# Mutations in a minibinder against a bacterial HIT family protein

The target is a bacterial HIT family protein.

Target sequence: MPSIFTRIIRGEIPSHRVAESEAFLAFLDIRPIRPGHTLVVPKMEVDQFFRLDDGILADIMRFAKPIALAIQEVTGAERVGAAVAGFDVPHAHLHLIPADSMRDLDFSRQAAASPEELAAMAAEIREVLGR

Starting binder sequence: SSPYAERLEALFNQFVNTDDKKEKSRLIKQMKAVAEELRPESEEISKKLYSILEDAQELVNEGKISEATPFIDAVLGTLAFWEANQ

Folding the sequences together gives this model.
Amino acid sequence: MPSIFTRIIRGEIPSHRVAESEAFLAFLDIRPIRPGHTLVVPKMEVDQFFRLDDGILADIMRFAKPIALAIQEVTGAERVGAAVAGFDVPHAHLHLIPADSMRDLDFSRQAAASPEELAAMAAEIREVLGR
Amino acid sequence: SSPYAERLEALFNQFVNTDDKKEKSRLIKQMKAVAEELRPESEEISKKLYSILEDAQELVNEGKISEATPFIDAVLGTLAFWEANQ
Repeated sequence: MPSIFTRIIRGEIPSHRVAESEAFLAFLDIRPIRPGHTLVVPKMEVDQFFRLDDGILADIMRFAKPIALAIQEVTGAERVGAAVAGFDVPHAHLHLIPADSMRDLDFSRQAAASPEELAAMAAEIREVLGR
Repeated sequence: SSPYAERLEALFNQFVNTDDKKEKSRLIKQMKAVAEELRPESEEISKKLYSILEDAQELVNEGKISEATPFIDAVLGTLAFWEANQ
């Protein structure tokens, strides 16, 4: 059974996409810790992040860098936090989370965001990336 | 929030708050019923929600409860996405 992220990559489940390449997709988390919380996923379905092929593992951070900088610019956050966990979705993914304190890295604070908020945030990030 | 979204949110909250596998399956069945009630509004969204819920049910049957929860959350997100674009 394909992972939920594979279904998102295939367009079977809608998403608020911010960037895409041949090997990667970035889209907003629908339960952000704070606005701008983004997921970066390889299109290759591998359960654990650190079991990714070395080339993909190296390339994901190169793909993520401009996205993190765009998130920081859009949100005005002091930093952009990065986290790898993977307990719920067996598909490697990197969290990019705008953060002003460690509270912004507390996953117990995730909450649903409206589709209007997510669409607006994705559009702002895409605008910065397209400069 | 639509009546469908409110019902699915309530069922999702119950799903998260029970530890009983049989109760989780019963709740997914009720969510499938809500998806079917959407069919006159859009057969496409009804089928899409139902398909996601079938994946969640399969994971619950396999005892993979933590993996099922994101699929149910995606049901809520998919409905919200569709309603925002009406």

Nothing here is measured in a laboratory: all structures and outcomes are computed predictions.

## Asp55Glu and Pro70Leu

The Asp55Glu/Pro70Leu variant is expected to bind far less tightly than the starting binder, which remains the baseline. On binder helix 3, Glu55 keeps the salt bridge to target Arg7, but neighboring Ser51 loses its hydrogen bond to that arginine. On helix 4, Pro70 rests against target Asp88 and Val89, whereas leucine meets only Asp88. Either loss could contribute.

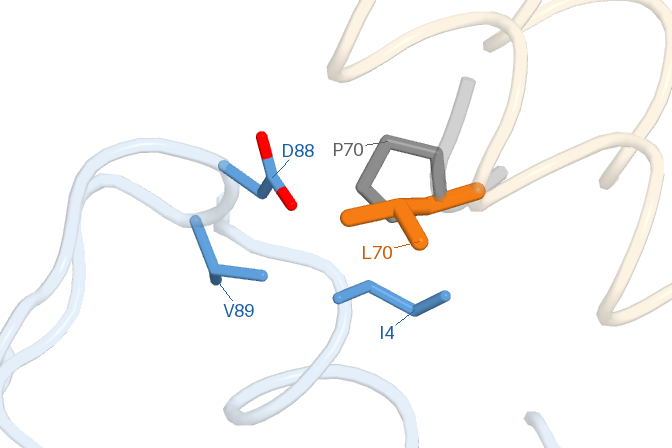
Pro70Leu near target Ile4, Asp88 and Val89, with the old side chain gray, the new one orange and target residues blue. The close-ups each come from a single predicted structure, whose polar contacts are dashed; the discussion ignores those that don't recur across predictions.

## Asp55Lys, Pro70Asp, Asp73Glu and Ala80Gln

The binder bearing these mutations is predicted to stick far worse than the baseline, and cannot be placed reliably on the target. Charge repulsion is plausible: Lys55 replaces the acidic partner of target Arg7, and Asp70 brings an acid to a position facing target Asp88.

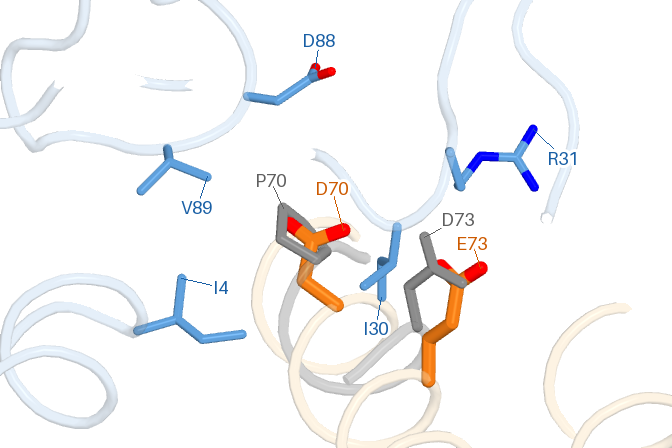
Pro70Asp and Asp73Glu with target Arg31, Asp88 and Val89.

## Ser51Asn, Glu58His, Phe71Arg and Ala84Gly

For this combination, predicted binding worsens sharply, leaving no dependable model of the complex. Binder Phe71 normally lies against target Met1 and Ile4, a nonpolar patch probably ill suited to arginine. Asn51 also replaces a hydrogen-bond partner of target Arg7, and Gly84 removes the side chain touching target Pro115.

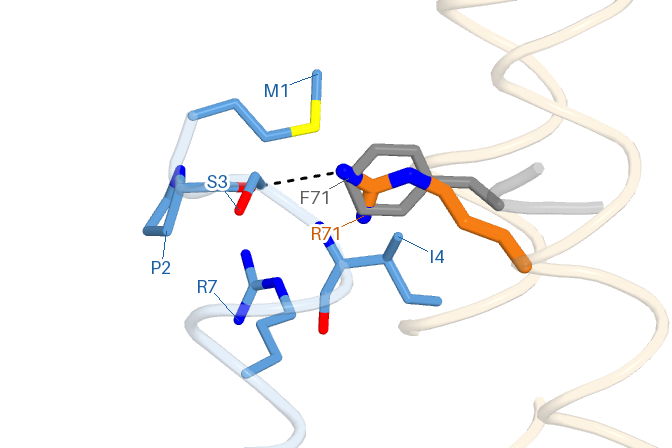
Phe71Arg with target Met1, Ile4 and Arg7.

## Lys48Arg and Glu67Asp

Lys48Arg with Glu67Asp on the target: a large predicted impairment. Binder Arg48, like the lysine, only grazes the target around Glu12, and the shorter Asp67 still meets target Pro90. Both charges are preserved, and the contacts do not explain the drop.

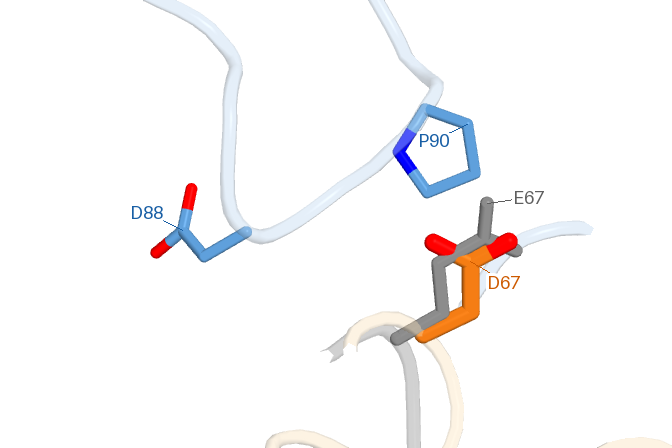
Glu67Asp with target Asp88 and Pro90.

## Ile52Val, Asp55Phe, Glu67Asn and Phe81Thr

This variant is expected to bind far less tightly than the baseline, and its placement is uncertain. Binder Phe55 cannot form the salt bridge to target Arg7. Val52 and Thr81 shrink side chains that cover target Ile13, Pro14 and His16, so lost packing may compound the lost charge.

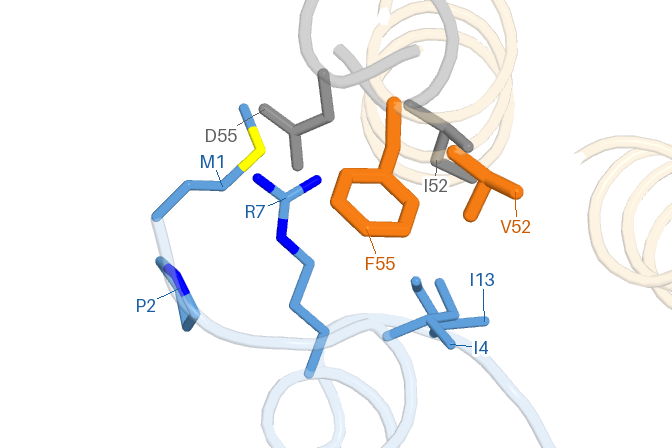
Asp55Phe and Ile52Val with target Met1, Arg7 and Ile13.

## Lys48Tyr, Pro70Trp and Thr78Glu

With these mutations, the binder is modelled as holding the target far worse, with no clear bound arrangement. Binder Trp70 may be too bulky for the space beside target Asp88 and Val89, and Glu78 puts a charge where threonine meets nonpolar target Pro14. The starting binder is still the baseline.

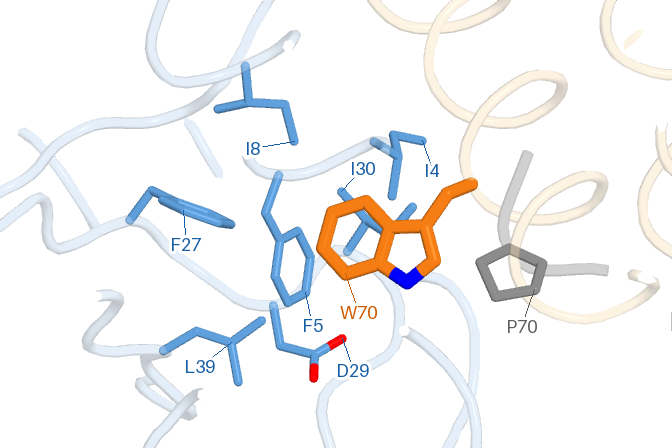
Pro70Trp with target Ile4, Phe5, Phe27 and Ile30.

## Pro70Gln and Ala84Phe

For Pro70Gln with Ala84Phe, predicted binding improves, and this variant becomes the baseline. Near the end of binder helix 4, Ala84 touches only target Pro115, while the phenylalanine ring also reaches Glu116 and Ala119 on the same target helix. Binder Gln70 retains contact with target Asp88 and Val89, and binder Ser66 gains a hydrogen bond to Asp88. Broader packing and the added bond may both help, but neither mutation is tested alone.

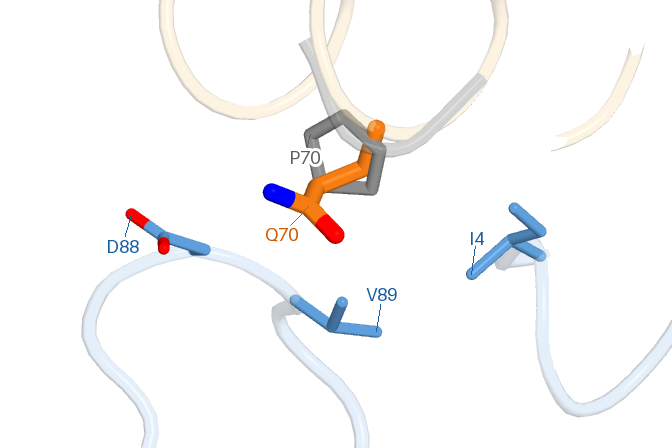
Pro70Gln with target Ile4, Asp88 and Val89.

## Gln70Asn, Asp73Glu and Ala80Tyr

The prediction for this set: impaired binding. The shorter binder Asn70 trades packing against target Asp88 and Val89 for a hydrogen bond to the Asp88 backbone. Binder Glu73 keeps the salt bridge to target Arg31, and Tyr80 still meets target Pro115. The trade at position 70 is the clearest change, though not a proven cause.

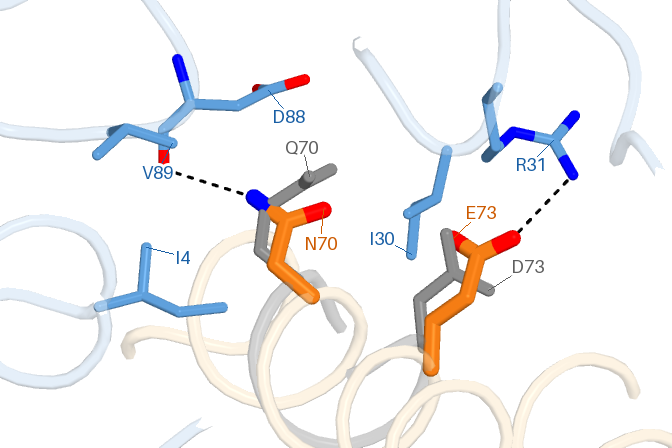
Gln70Asn and Asp73Glu with target Arg31, Asp88 and Val89.

## Leu59Phe, Glu67Phe and Ala80Pro

This variant is expected to bind much more weakly than the baseline, and yields no trustworthy complex. Proline lacks a backbone amide hydrogen and may distort binder helix 4 where Ala80 meets target Pro115. The phenylalanines could also crowd target Met1 and Pro90, the respective partners of binder Leu59 and Glu67.

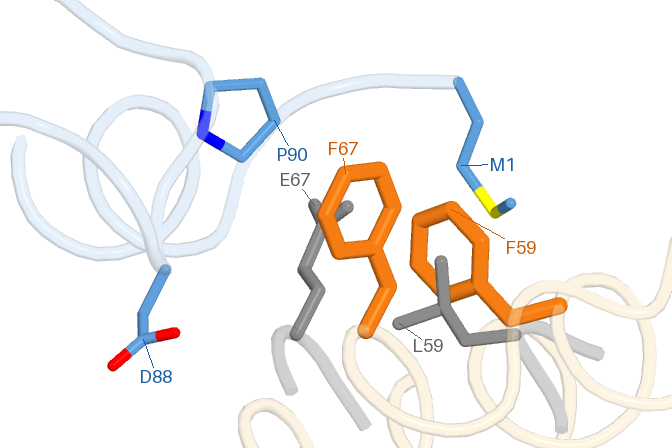
Glu67Phe and Leu59Phe with target Met1, Asp88 and Pro90.

## Asp55His, Leu59Phe and Phe71Tyr

The binder carrying these mutations is predicted to stick far worse than the baseline, and its contacts are unresolved. All three positions face the target's N-terminal segment. Binder His55 removes the negative charge paired with target Arg7, and Tyr71 adds a hydroxyl that may be unwelcome near target Ile4.

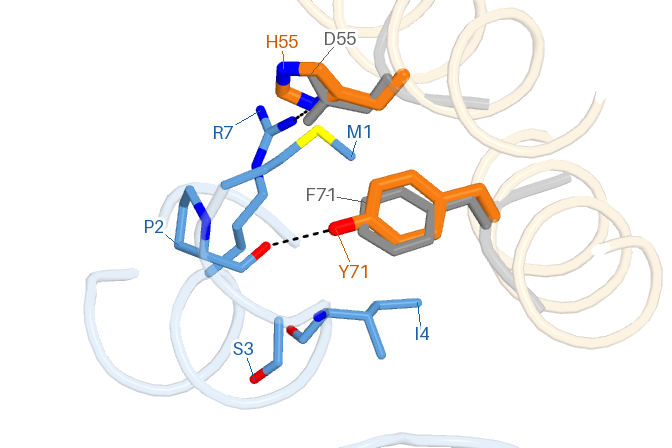
Phe71Tyr and Asp55His with target Met1, Ile4 and Arg7.

## Lys48Ala, Glu62Lys, Thr69Lys and Asn85His

For these mutations, computed binding improves, and all four enter the baseline. None of the new side chains contacts the target consistently, and Ala48 gives up the lysine's faint contact with target Gly11 and Glu12. Binder Glu58 now settles against target Met1. The benefit may be indirect, through a small shift in fit or a more positive overall charge.

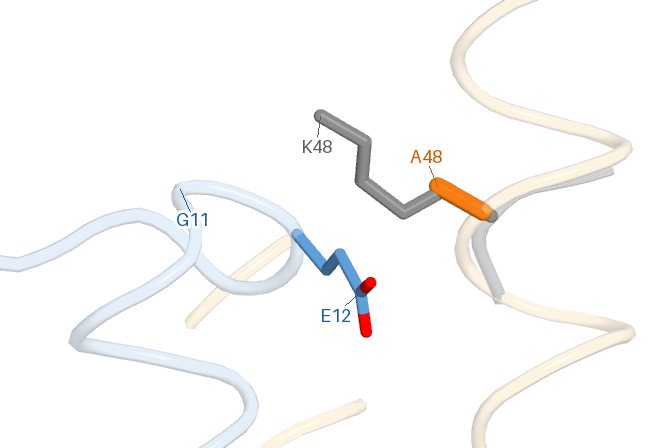
Lys48Ala with target Gly11 and Glu12.

## Glu67Arg, Gln70His and Phe71Leu

This trio on the target: a large predicted impairment. Binder Arg67 still meets target Pro90, His70 touches target Asp88 and Val89, and Leu71 stays against target Ile4. Elsewhere, binder Phe81 gains target Ser15, but binder Glu58 and Ala74 lose target Met1 and Ile13, respectively. The charge reversal near target Asp88 or the smaller side chain at binder position 71 could be responsible.

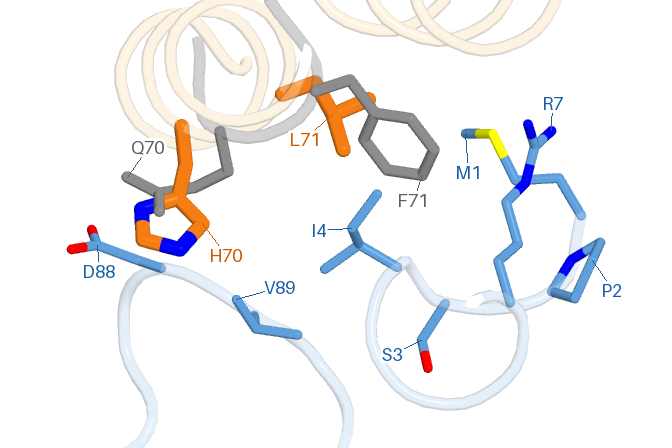
Gln70His and Phe71Leu with target Ile4, Asp88 and Val89.

## Glu6Lys and Lys22Ala

The Glu6Lys/Lys22Ala variant is expected to bind about as well as the baseline and is not carried forward. These positions, on binder helices 1 and 2, have no lasting target contact before or after mutation. Binder Phe71 picks up target Met1 without evident benefit.

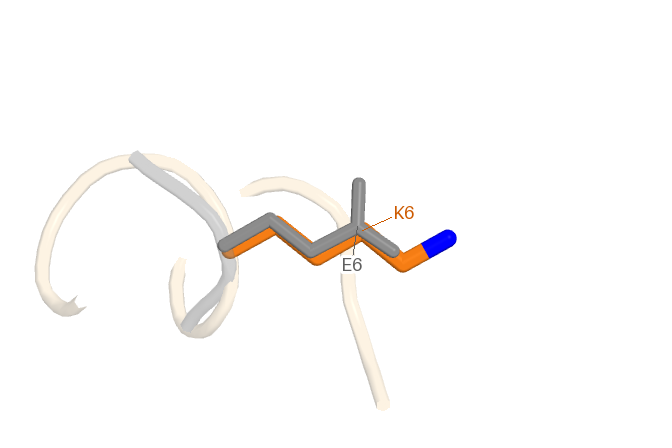
Glu6Lys, with no target residue close enough to draw.

## Phe15Tyr, Glu41Val and Asp73Glu

The binder bearing this set is predicted to stick better and becomes the baseline. Positions 15 and 41, on binder helices 1 and 2, stay out of regular contact with the target. Glu73 preserves the aspartate's packing and salt bridge with target Arg31, while binder Ser51 gains a backbone hydrogen bond with target Arg7. Asp73Glu also appears in two rejected variants, so the gain cannot be assigned to the longer acid alone.

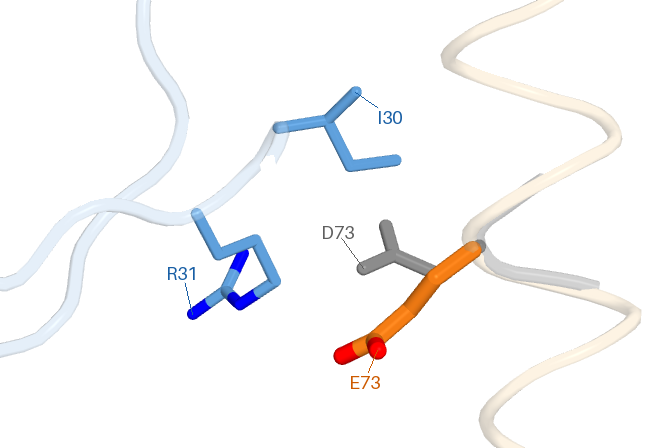
Asp73Glu with target Ile30 and Arg31.

## Glu58Trp and Phe71Trp

For the two tryptophans, predicted binding worsens. Binder Trp58 stays against target Met1, and Trp71 extends beyond target Ile4 to Met1, Ser3 and Arg7. However, binder Ser51 loses its backbone hydrogen bond with target Arg7, and Ala74 parts from target Ile13. The larger rings may gain contacts by displacing their neighbors.

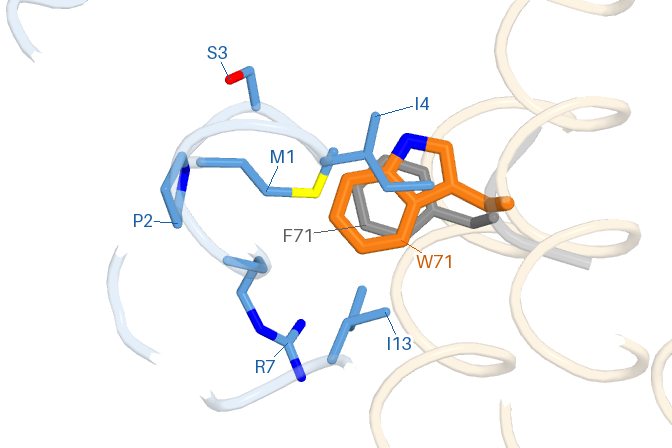
Phe71Trp with target Met1, Ser3, Ile4 and Arg7.

## Ile52Lys and Glu58Gln

The Ile52Lys/Glu58Gln variant is expected to bind far less tightly than the baseline, with no reliable bound position. Binder Ile52 makes a hydrophobic contact with target Ile13, and lysine would put a positive charge there, close to target Arg7. That seems more disruptive than Gln58 beside target Met1, although the effects are not separated.

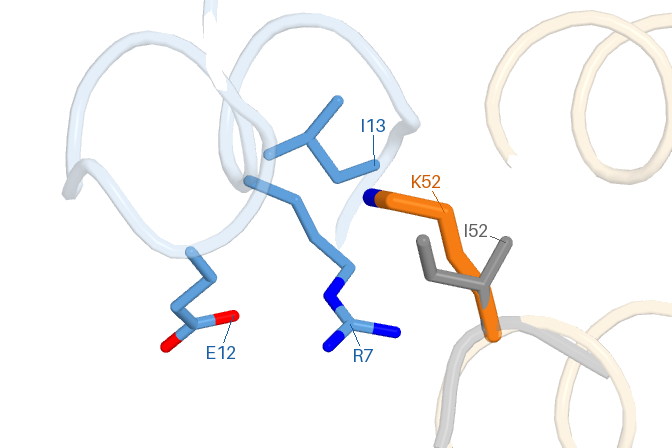
Ile52Lys, laid onto the earlier design's pose, with target Arg7, Glu12 and Ile13.

## Glu58Ala and Phe81Ala

The prediction for the two alanines: weaker binding, so the baseline stands. Binder Ala58 only brushes target Met1, and Ala81 loses the ring's contacts with target Pro14 and His16. Binder Ala74 also loses target Ile4 and Ile13, and Phe84 loses target Ala119, suggesting a wider loosening along helix 4.

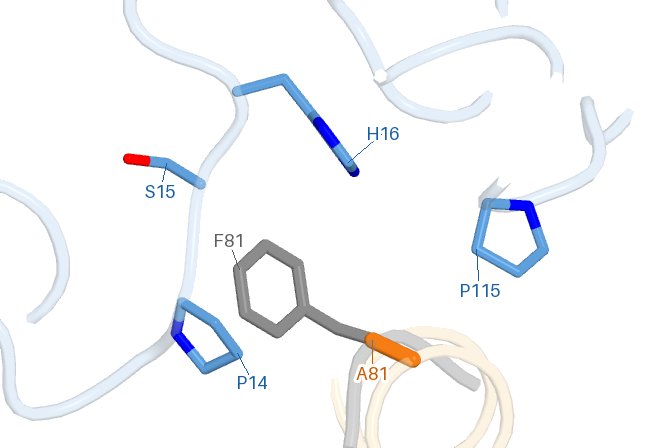
Phe81Ala with target Pro14, His16 and Pro115.

## The final design

The best design is the Phe15Tyr/Glu41Val/Asp73Glu variant, which inherits Pro70Gln, Ala84Phe, Lys48Ala, Glu62Lys, Thr69Lys and Asn85His. It is predicted to bind far better than the starting binder, through a confidently modelled interface.

Final binder sequence: SSPYAERLEALFNQYVNTDDKKEKSRLIKQMKAVAEELRPVSEEISKALYSILEDAQELVNKGKISEAKQFIEAVLGTLAFWEFHQ

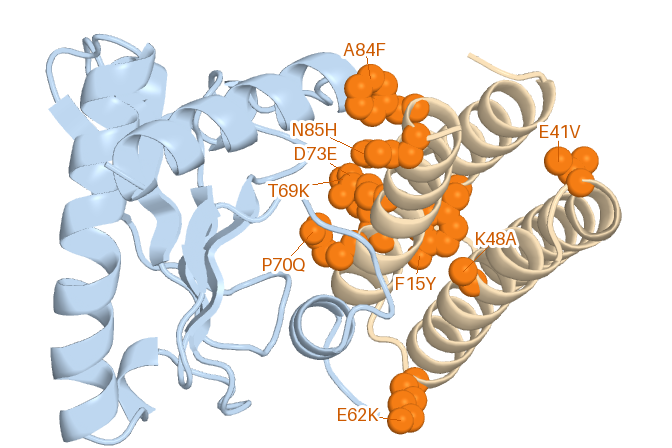
The final complex, with the target pale blue, the binder pale orange and side chains that differ from the start as orange spheres.

## What the target wants from a binder

The predictions favor an interface on binder helices 3 and 4 with a largely nonpolar center. Binder Ile52, Leu59, Phe71 and Ala74 cover target Met1, Ile4 and Ile13, with binder Glu58 also against Met1. Binder Thr78 and aromatic Phe81 cover target Pro14 and His16, while small Ala80 and aromatic Phe84 meet the target helix at Pro115.

Around this center, they favor acids at binder positions 55 and 73 for target Arg7 and Arg31: aspartate at 55, and either acid at 73. Binder Ser51 and Ser66 supply hydrogen bonds to target Arg7 and Asp88, and binder Glu67 and Gln70 lie along the target loop from Asp88 to Pro90.

The predictions disfavor variants that replace binder Asp55, Glu67 or Phe71, put charge at 52 or 78, shrink Phe81, or place proline at 80. Because every variant combines mutations, these preferences remain inferences about individual positions.